# An antibody Fv against an ImmA/IrrE family metallo-endopeptidase

The starting design was an antibody Fv lying across a largely helical face of an ImmA/IrrE family metallo-endopeptidase from Carnobacterium maltaromaticum. Every structure here was predicted, and every outcome was computed from the modelled interface rather than measured.

Target: MTTNRSNIIKNTINNNFKKFGTYDPFLLAKNLKVRIEYCQFNGNPLGKAFCHDVFPTIMLDYSIKNDPQEFFICAHELCHILNHSHAKSLYKLNQFAKANMEIEANYFASELVIEDFKQSYNKYPDNFEEIQKNYGVPNNLIENFF

Starting design: VH: QVQLQESGPGLVKPSETLSLTCTVSGGNLDHGRFSWGWIRQPPGKGLEWIGSINGRGNTYYNPSLKSRVTISVDTSKNQFSLKMNSMTAADTAVYYCARAAYVRSPSLGGGTSISIEYWGQGTLVTVSS VL: QSALTQPPSVSGAPGQRVAISCTGSSAYSLAGYAVHWYQQLPRTAPKLLIYGNNKRPSGVPDRFSGSQSGTSASLVITGLQPEDEADYFCQSYDSSTRAFVFGTGTKVTVL

Binder residues are marked HC (heavy chain) or LC (light chain) and numbered sequentially along each chain; unmarked residues belong to the target.

The heavy chain made most of the contacts. CDR-H1 reached from Asp24 and Leu27 to Tyr121 and Tyr135, CDR-H2 met Glu70, and CDR-H3 lay against Asp67, Pro68 and Lys133. The light chain added mostly polar contacts between Asp126 and Asn134.

## 1. HC Phe34

Tyrosine in place of HC Phe34 was computed to be strongly unfavorable. The phenylalanine had packed against Ser120 and Tyr121, and after the swap the Fv could not be placed reliably. Perhaps the site had no room for the added hydroxyl.

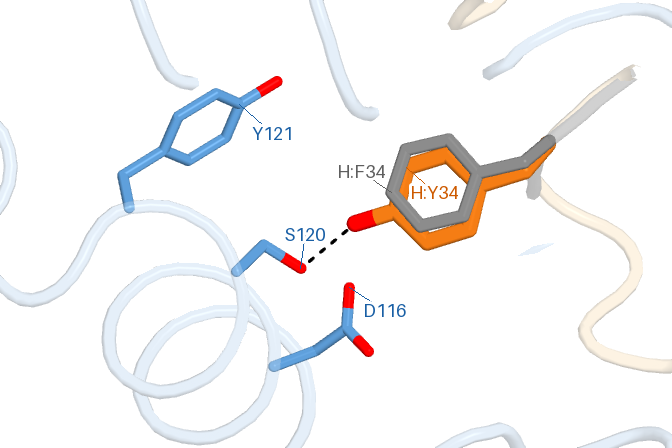
Tyrosine (orange) in place of HC Phe34 (gray), with target residues Asp116, Ser120 and Tyr121 in blue. These views use one predicted model apiece and draw its polar contacts as dashes; the text goes by what most predictions agree on, which may be fewer bonds.

## 2. HC Arg33 and LC Ser58

Tyrosine in place of HC Arg33, with tryptophan in place of LC Ser58, made a far poorer predicted binder. The arginine had rested on Phe71 and hydrogen-bonded to Tyr121, Asn134 and Tyr135, whereas the serine only grazed Lys123. No dependable complex emerged. Losing the arginine seemed the likelier cause, though the swaps were not separated.

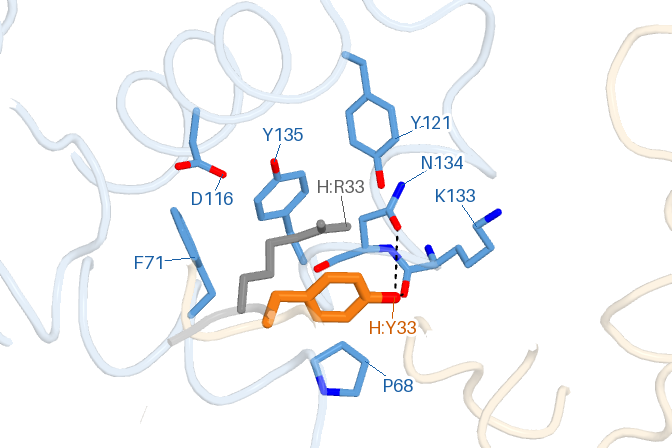
Tyrosine in place of HC Arg33, near Phe71, Tyr121, Asn134 and Tyr135.

## 3. HC Gly32

With aspartate in place of HC Gly32, predicted binding was much poorer. The glycine backbone had hydrogen-bonded to Asp24, so the swap probably brought like charges together, although the model was too uncertain to show this.

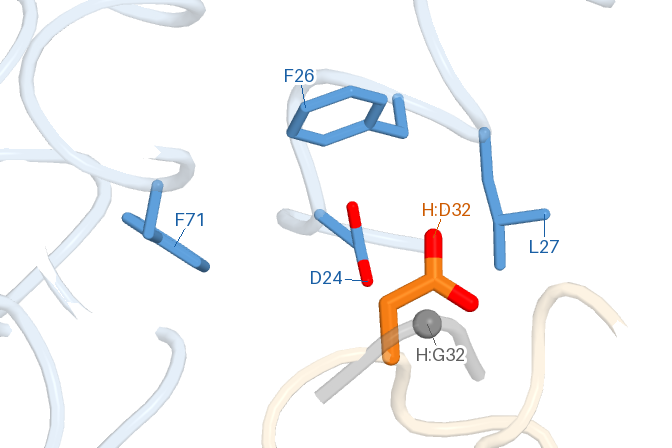
Aspartate in place of HC Gly32, beside Asp24, Phe26 and Phe71.

## 4. HC Gly32, Arg56, Thr112 and Glu117

This design put methionine in place of HC Gly32, serine in place of HC Arg56, histidine in place of HC Thr112 and alanine in place of HC Glu117, and was computed to be highly unfavorable. The original residues had made polar contacts across the site, including to Asp24, Glu70, Asp67 and Tyr121 respectively. The Fv found no convincing position, and no single swap could be blamed.

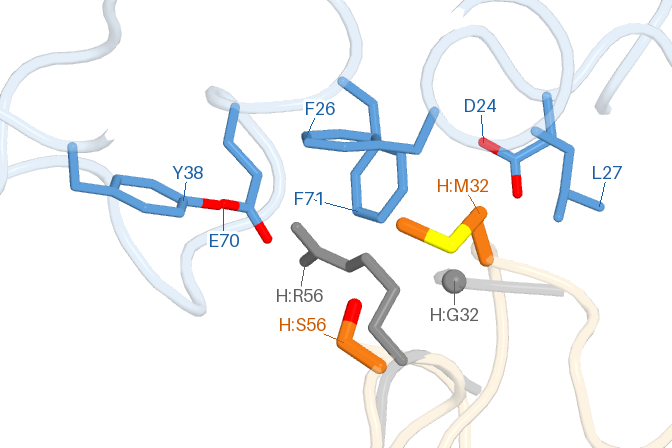
Methionine and serine in place of HC Gly32 and HC Arg56, overlaid on the earlier pose near Asp24, Phe26, Tyr38 and Glu70.

## 5. HC Arg33 and Phe34

Serine in place of HC Arg33 and methionine in place of HC Phe34 gave a far poorer predicted binder, with no trustworthy pose. Serine was presumably too short to reach the arginine's partners, and methionine removed the ring beside Ser120 and Tyr121. The starting design remained the current lead.

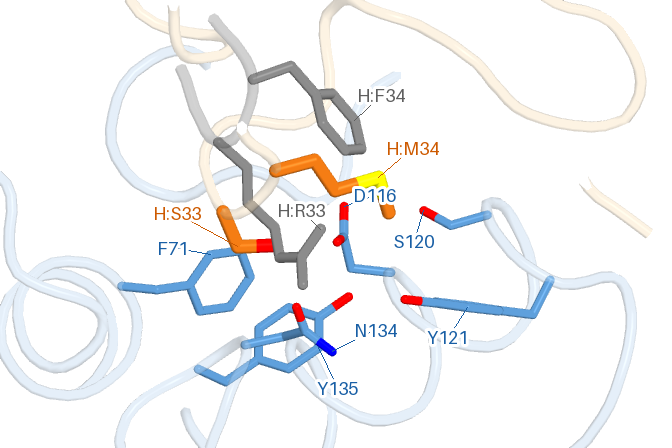
Serine and methionine in place of HC Arg33 and HC Phe34, near Phe71, Ser120, Tyr121 and Tyr135.

## 6. HC Gly32 and LC Tyr51

Valine in place of HC Gly32, with tryptophan in place of LC Tyr51, was computed to be favorable. Valine kept the backbone hydrogen bond to Asp24 and added packing against Asp24 and Phe26, as suits a compact nonpolar group beside an aromatic ring. In the LC framework, hydrogen bonds to Glu130 and Asn134 gave way to tryptophan packing against Lys133. HC Arg33 also left Tyr121 for Ser120, and HC Arg56 gained a hydrogen bond to Asn66. Both swaps were carried forward.

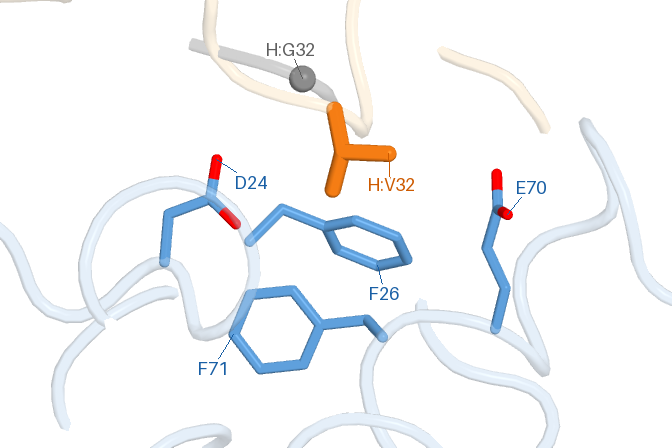
Valine in place of HC Gly32, beside Asp24, Phe26 and Phe71.

## 7. HC Asn28

Glutamate in place of HC Asn28 left predicted binding essentially unchanged. This CDR-H1 asparagine had only brushed Gly21, Thr22 and Leu27, while glutamate hydrogen-bonded to Thr22. At the rim, competition from water may have made that bond worth little. The swap was not kept.

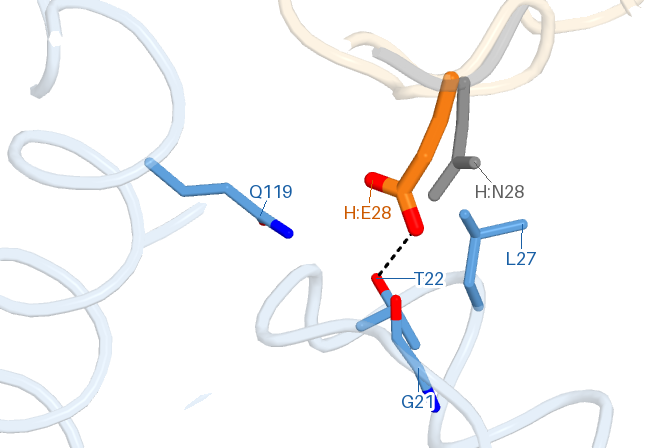
Glutamate in place of HC Asn28, near Gly21, Thr22 and Leu27.

## 8. HC Thr112

Putting valine in place of HC Thr112, in CDR-H3, was computed to be neutral. The similarly shaped valine exchanged a hydrogen bond to Asp67 for packing against Asp67 and Pro68, while contacts elsewhere with Gln69, Tyr121 and Asp126 lapsed. Gains and losses apparently balanced, and the current lead stood.

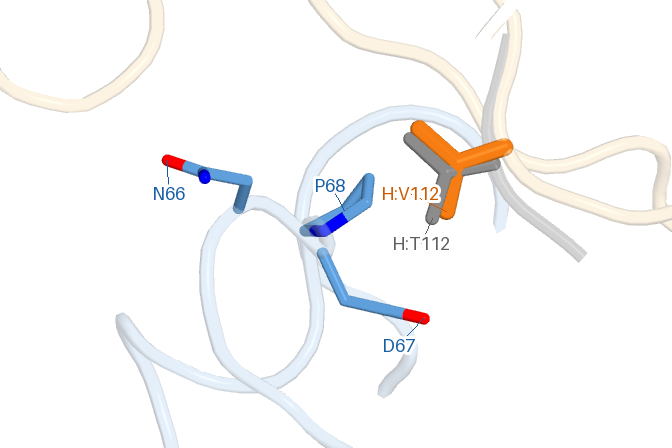
Valine in place of HC Thr112, beside Asn66, Asp67 and Pro68.

## 9. LC Trp51

Restoring tyrosine in place of LC Trp51 gave a comparable predicted binder. Either ring packed against Lys133. Tyrosine added a hydrogen bond to Asn134, but among other shifts HC Glu117 lost its salt bridge to Lys133. Since this design differed from the start only by HC Val32, it pointed to the valine as the main source of the gain in design 6. The current lead kept its tryptophan.

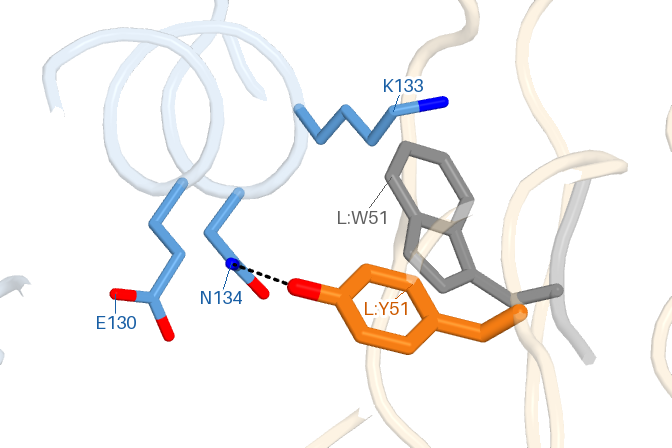
Tyrosine in place of LC Trp51, near Glu130, Lys133 and Asn134.

## 10. HC Ala101 and Tyr102

Tyrosine in place of HC Ala101 and isoleucine in place of HC Tyr102 were together computed to be strongly unfavorable. Where alanine had scarcely met the target, the new tyrosine packed against Lys133 and hydrogen-bonded to it. However, isoleucine only skimmed Pro68, where the old ring had rested, and HC Arg104 lost its packing there too. Loosening the hold on Pro68 may have outweighed the new contacts.

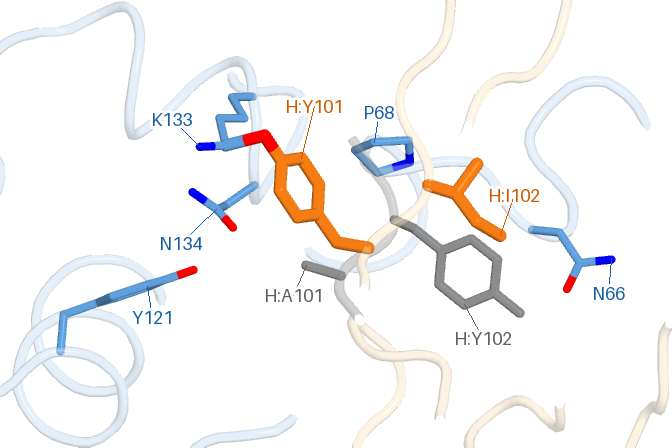
Tyrosine and isoleucine in place of HC Ala101 and HC Tyr102, near Pro68 and Lys133.

## 11. HC Val32, Arg33 and Arg104, and LC Trp51

Combining arginine in place of HC Val32, proline in place of HC Arg33, tyrosine in place of HC Arg104 and tyrosine in place of LC Trp51 made a much poorer predicted binder. Side chains that had engaged Phe26, Asp116, Asp67 and Lys133 all changed, and the docking became unreliable. Proline could have distorted CDR-H1 as well as removing its salt bridge to Asp116, but that was not isolated.

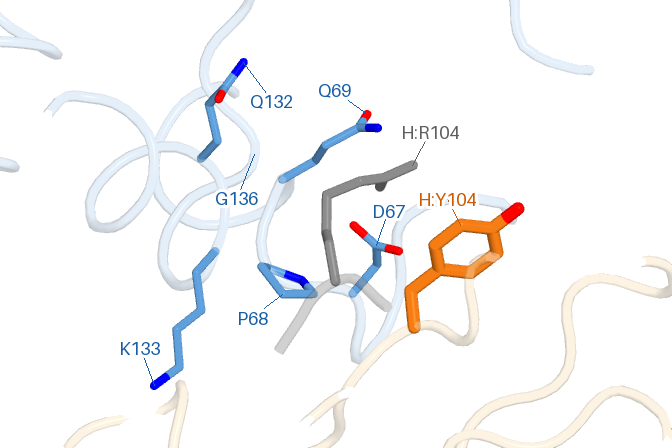
Tyrosine in place of HC Arg104, overlaid on the earlier pose near Asp67, Gln69 and Lys133.

## 12. HC Arg104 to aspartate

Aspartate in place of HC Arg104 was computed to be very unfavorable. Arginine had formed a salt bridge with Asp67 and lain along Pro68, Gln69 and Gly136. Aspartate held only Lys133, through packing and the existing backbone hydrogen bond. It was probably too short to cover this patch, and its charge was ill suited to Asp67.

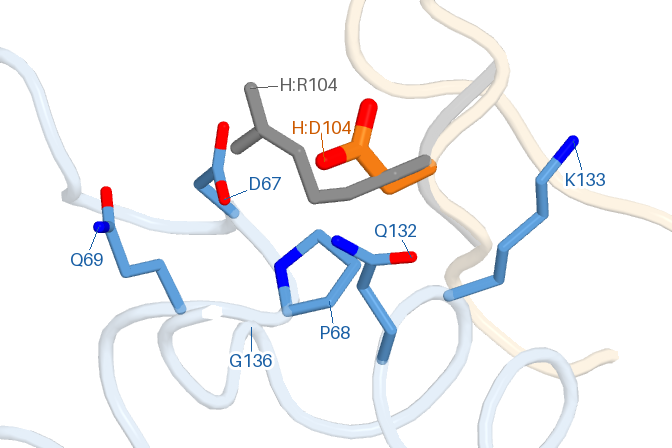
Aspartate in place of HC Arg104, near Asp67, Pro68, Gln69 and Lys133.

## 13. HC Arg104 to tyrosine

Tyrosine in place of HC Arg104, this time alone, produced a better predicted binder and became the current lead. The ring packed against Gln69, Lys133 and Gly136, and the backbone bond to Lys133 survived. The salt bridge and the HC Thr112 bond to Asp67 went, but new hydrogen bonds joined HC Ser105 to Asp67, HC Gly111 to Asn66 and HC Ser115 to Lys133. The position seemed to need broad packing more than positive charge, and this swap alone could not explain design 11.

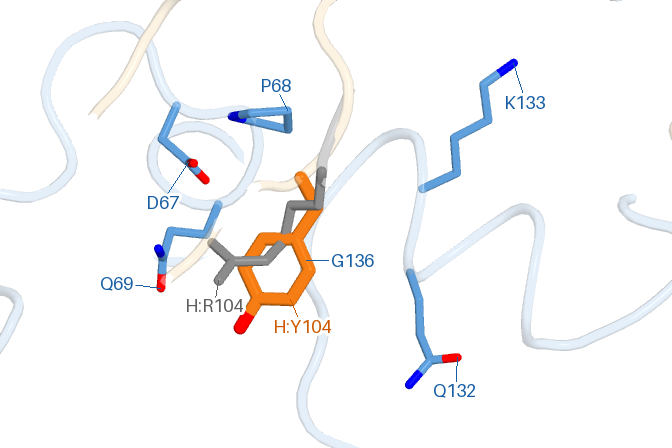
Tyrosine in place of HC Arg104, near Gln69, Lys133 and Gly136.

## 14. HC Val103

Isoleucine in place of HC Val103 yielded a far poorer predicted binder. Both residues packed against Lys133, so the local contact did not explain the drop. The hydrogen bonds just gained by HC Ser105, HC Gly111 and HC Ser115 disappeared, suggesting that the extra bulk shifted the loop.

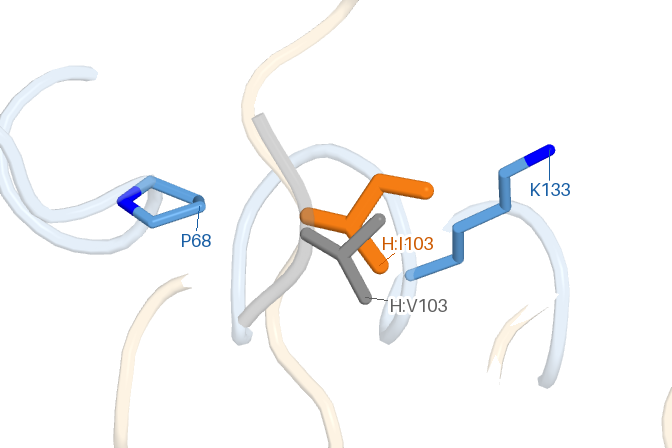
Isoleucine in place of HC Val103, with Pro68 and Lys133.

## 15. HC Asp30, Tyr102, Val103 and Ser105

This design put glutamate in place of HC Asp30, lysine in place of HC Tyr102, isoleucine in place of HC Val103 and valine in place of HC Ser105, and was computed to be favorable. Aspartate had made only glancing contact, whereas the longer glutamate packed against Leu27 and formed a salt bridge with Lys30. Lysine preserved the Pro68 packing that isoleucine had lost in design 10, while bonding to the Asn66 backbone and pairing with Asp67.

HC Ile103 still rested on Lys133, HC Val105 had no lasting contact, and the loop hydrogen bonds lost in design 14 were again absent. HC Tyr104, though, gained contacts with Pro68 and the Gln69 backbone. The new salt bridges plausibly offset the losses, but no swap could be credited alone. All four entered the current lead.

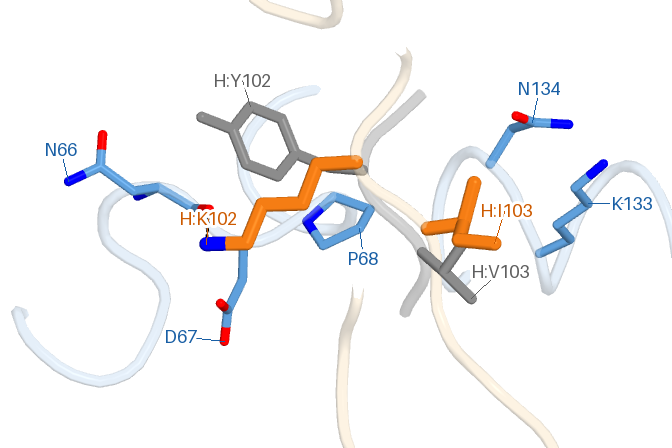
Lysine and isoleucine in place of HC Tyr102 and HC Val103, near Asn66, Asp67, Pro68 and Lys133.

## 16. HC Phe34, Ile103 and Tyr118, and LC Ser58

Asparagine in place of HC Phe34, serine in place of HC Ile103, arginine in place of HC Tyr118 and glutamate in place of LC Ser58 gave a much poorer predicted binder, with no credible pose. The heavy-chain residues had packed against Ser120, Lys133 and Tyr121 respectively, and LC Ser58 had hydrogen-bonded to Asp126. Lost packing and repulsion from Asp126 could both have contributed.

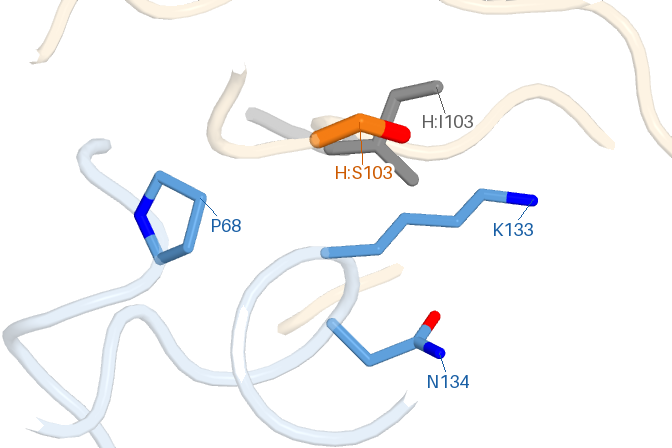
Serine in place of HC Ile103, near Pro68, Lys133 and Asn134.

## What the predictions favored

Design 15 was the best overall, a far better predicted binder than the start, with a confidently modelled interface. It carried HC Glu30, Val32, Lys102, Ile103, Tyr104 and Val105, plus LC Trp51.

Final design: VH: QVQLQESGPGLVKPSETLSLTCTVSGGNLEHVRFSWGWIRQPPGKGLEWIGSINGRGNTYYNPSLKSRVTISVDTSKNQFSLKMNSMTAADTAVYYCARAAKIYVPSLGGGTSISIEYWGQGTLVTVSS VL: QSALTQPPSVSGAPGQRVAISCTGSSAYSLAGYAVHWYQQLPRTAPKLLIWGNNKRPSGVPDRFSGSQSGTSASLVITGLQPEDEADYFCQSYDSSTRAFVFGTGTKVTVL

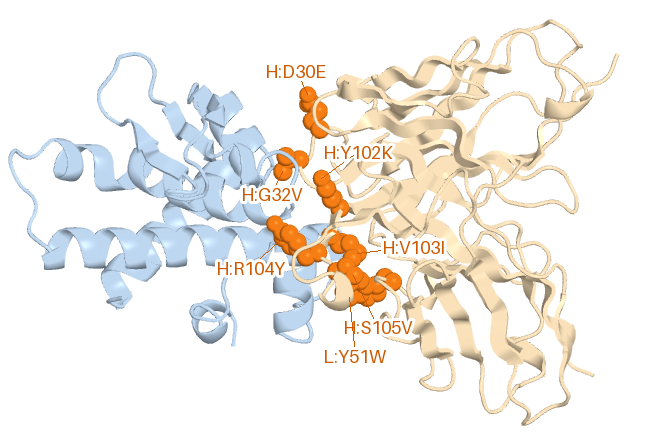
The whole final complex, with the target pale blue, the binder pale orange and side chains that differ from the start as orange spheres.

In CDR-H1, the predictions favored a compact nonpolar residue at HC 32 against Phe26, arginine at HC 33 among Phe71, Asp116 and Tyr135, and phenylalanine at HC 34. In CDR-H3, they favored a broad aromatic side chain at HC 104 and, apparently, a residue at HC 102 long enough to cover Pro68. The best design also matched charges, with HC Glu30 facing Lys30, HC Arg56 facing Glu70 and HC Lys102 facing Asp67, though none was tested alone. HC 28, HC 112 and LC 51 tolerated the single swaps tried.

The predictions argued against aspartate at HC 32 or HC 104, each near a target aspartate, and against combinations that removed HC Arg33 or stripped away packing. Even small additions called for caution: tyrosine at HC 34 and isoleucine at HC 103 were each computed to be strongly unfavorable on their own.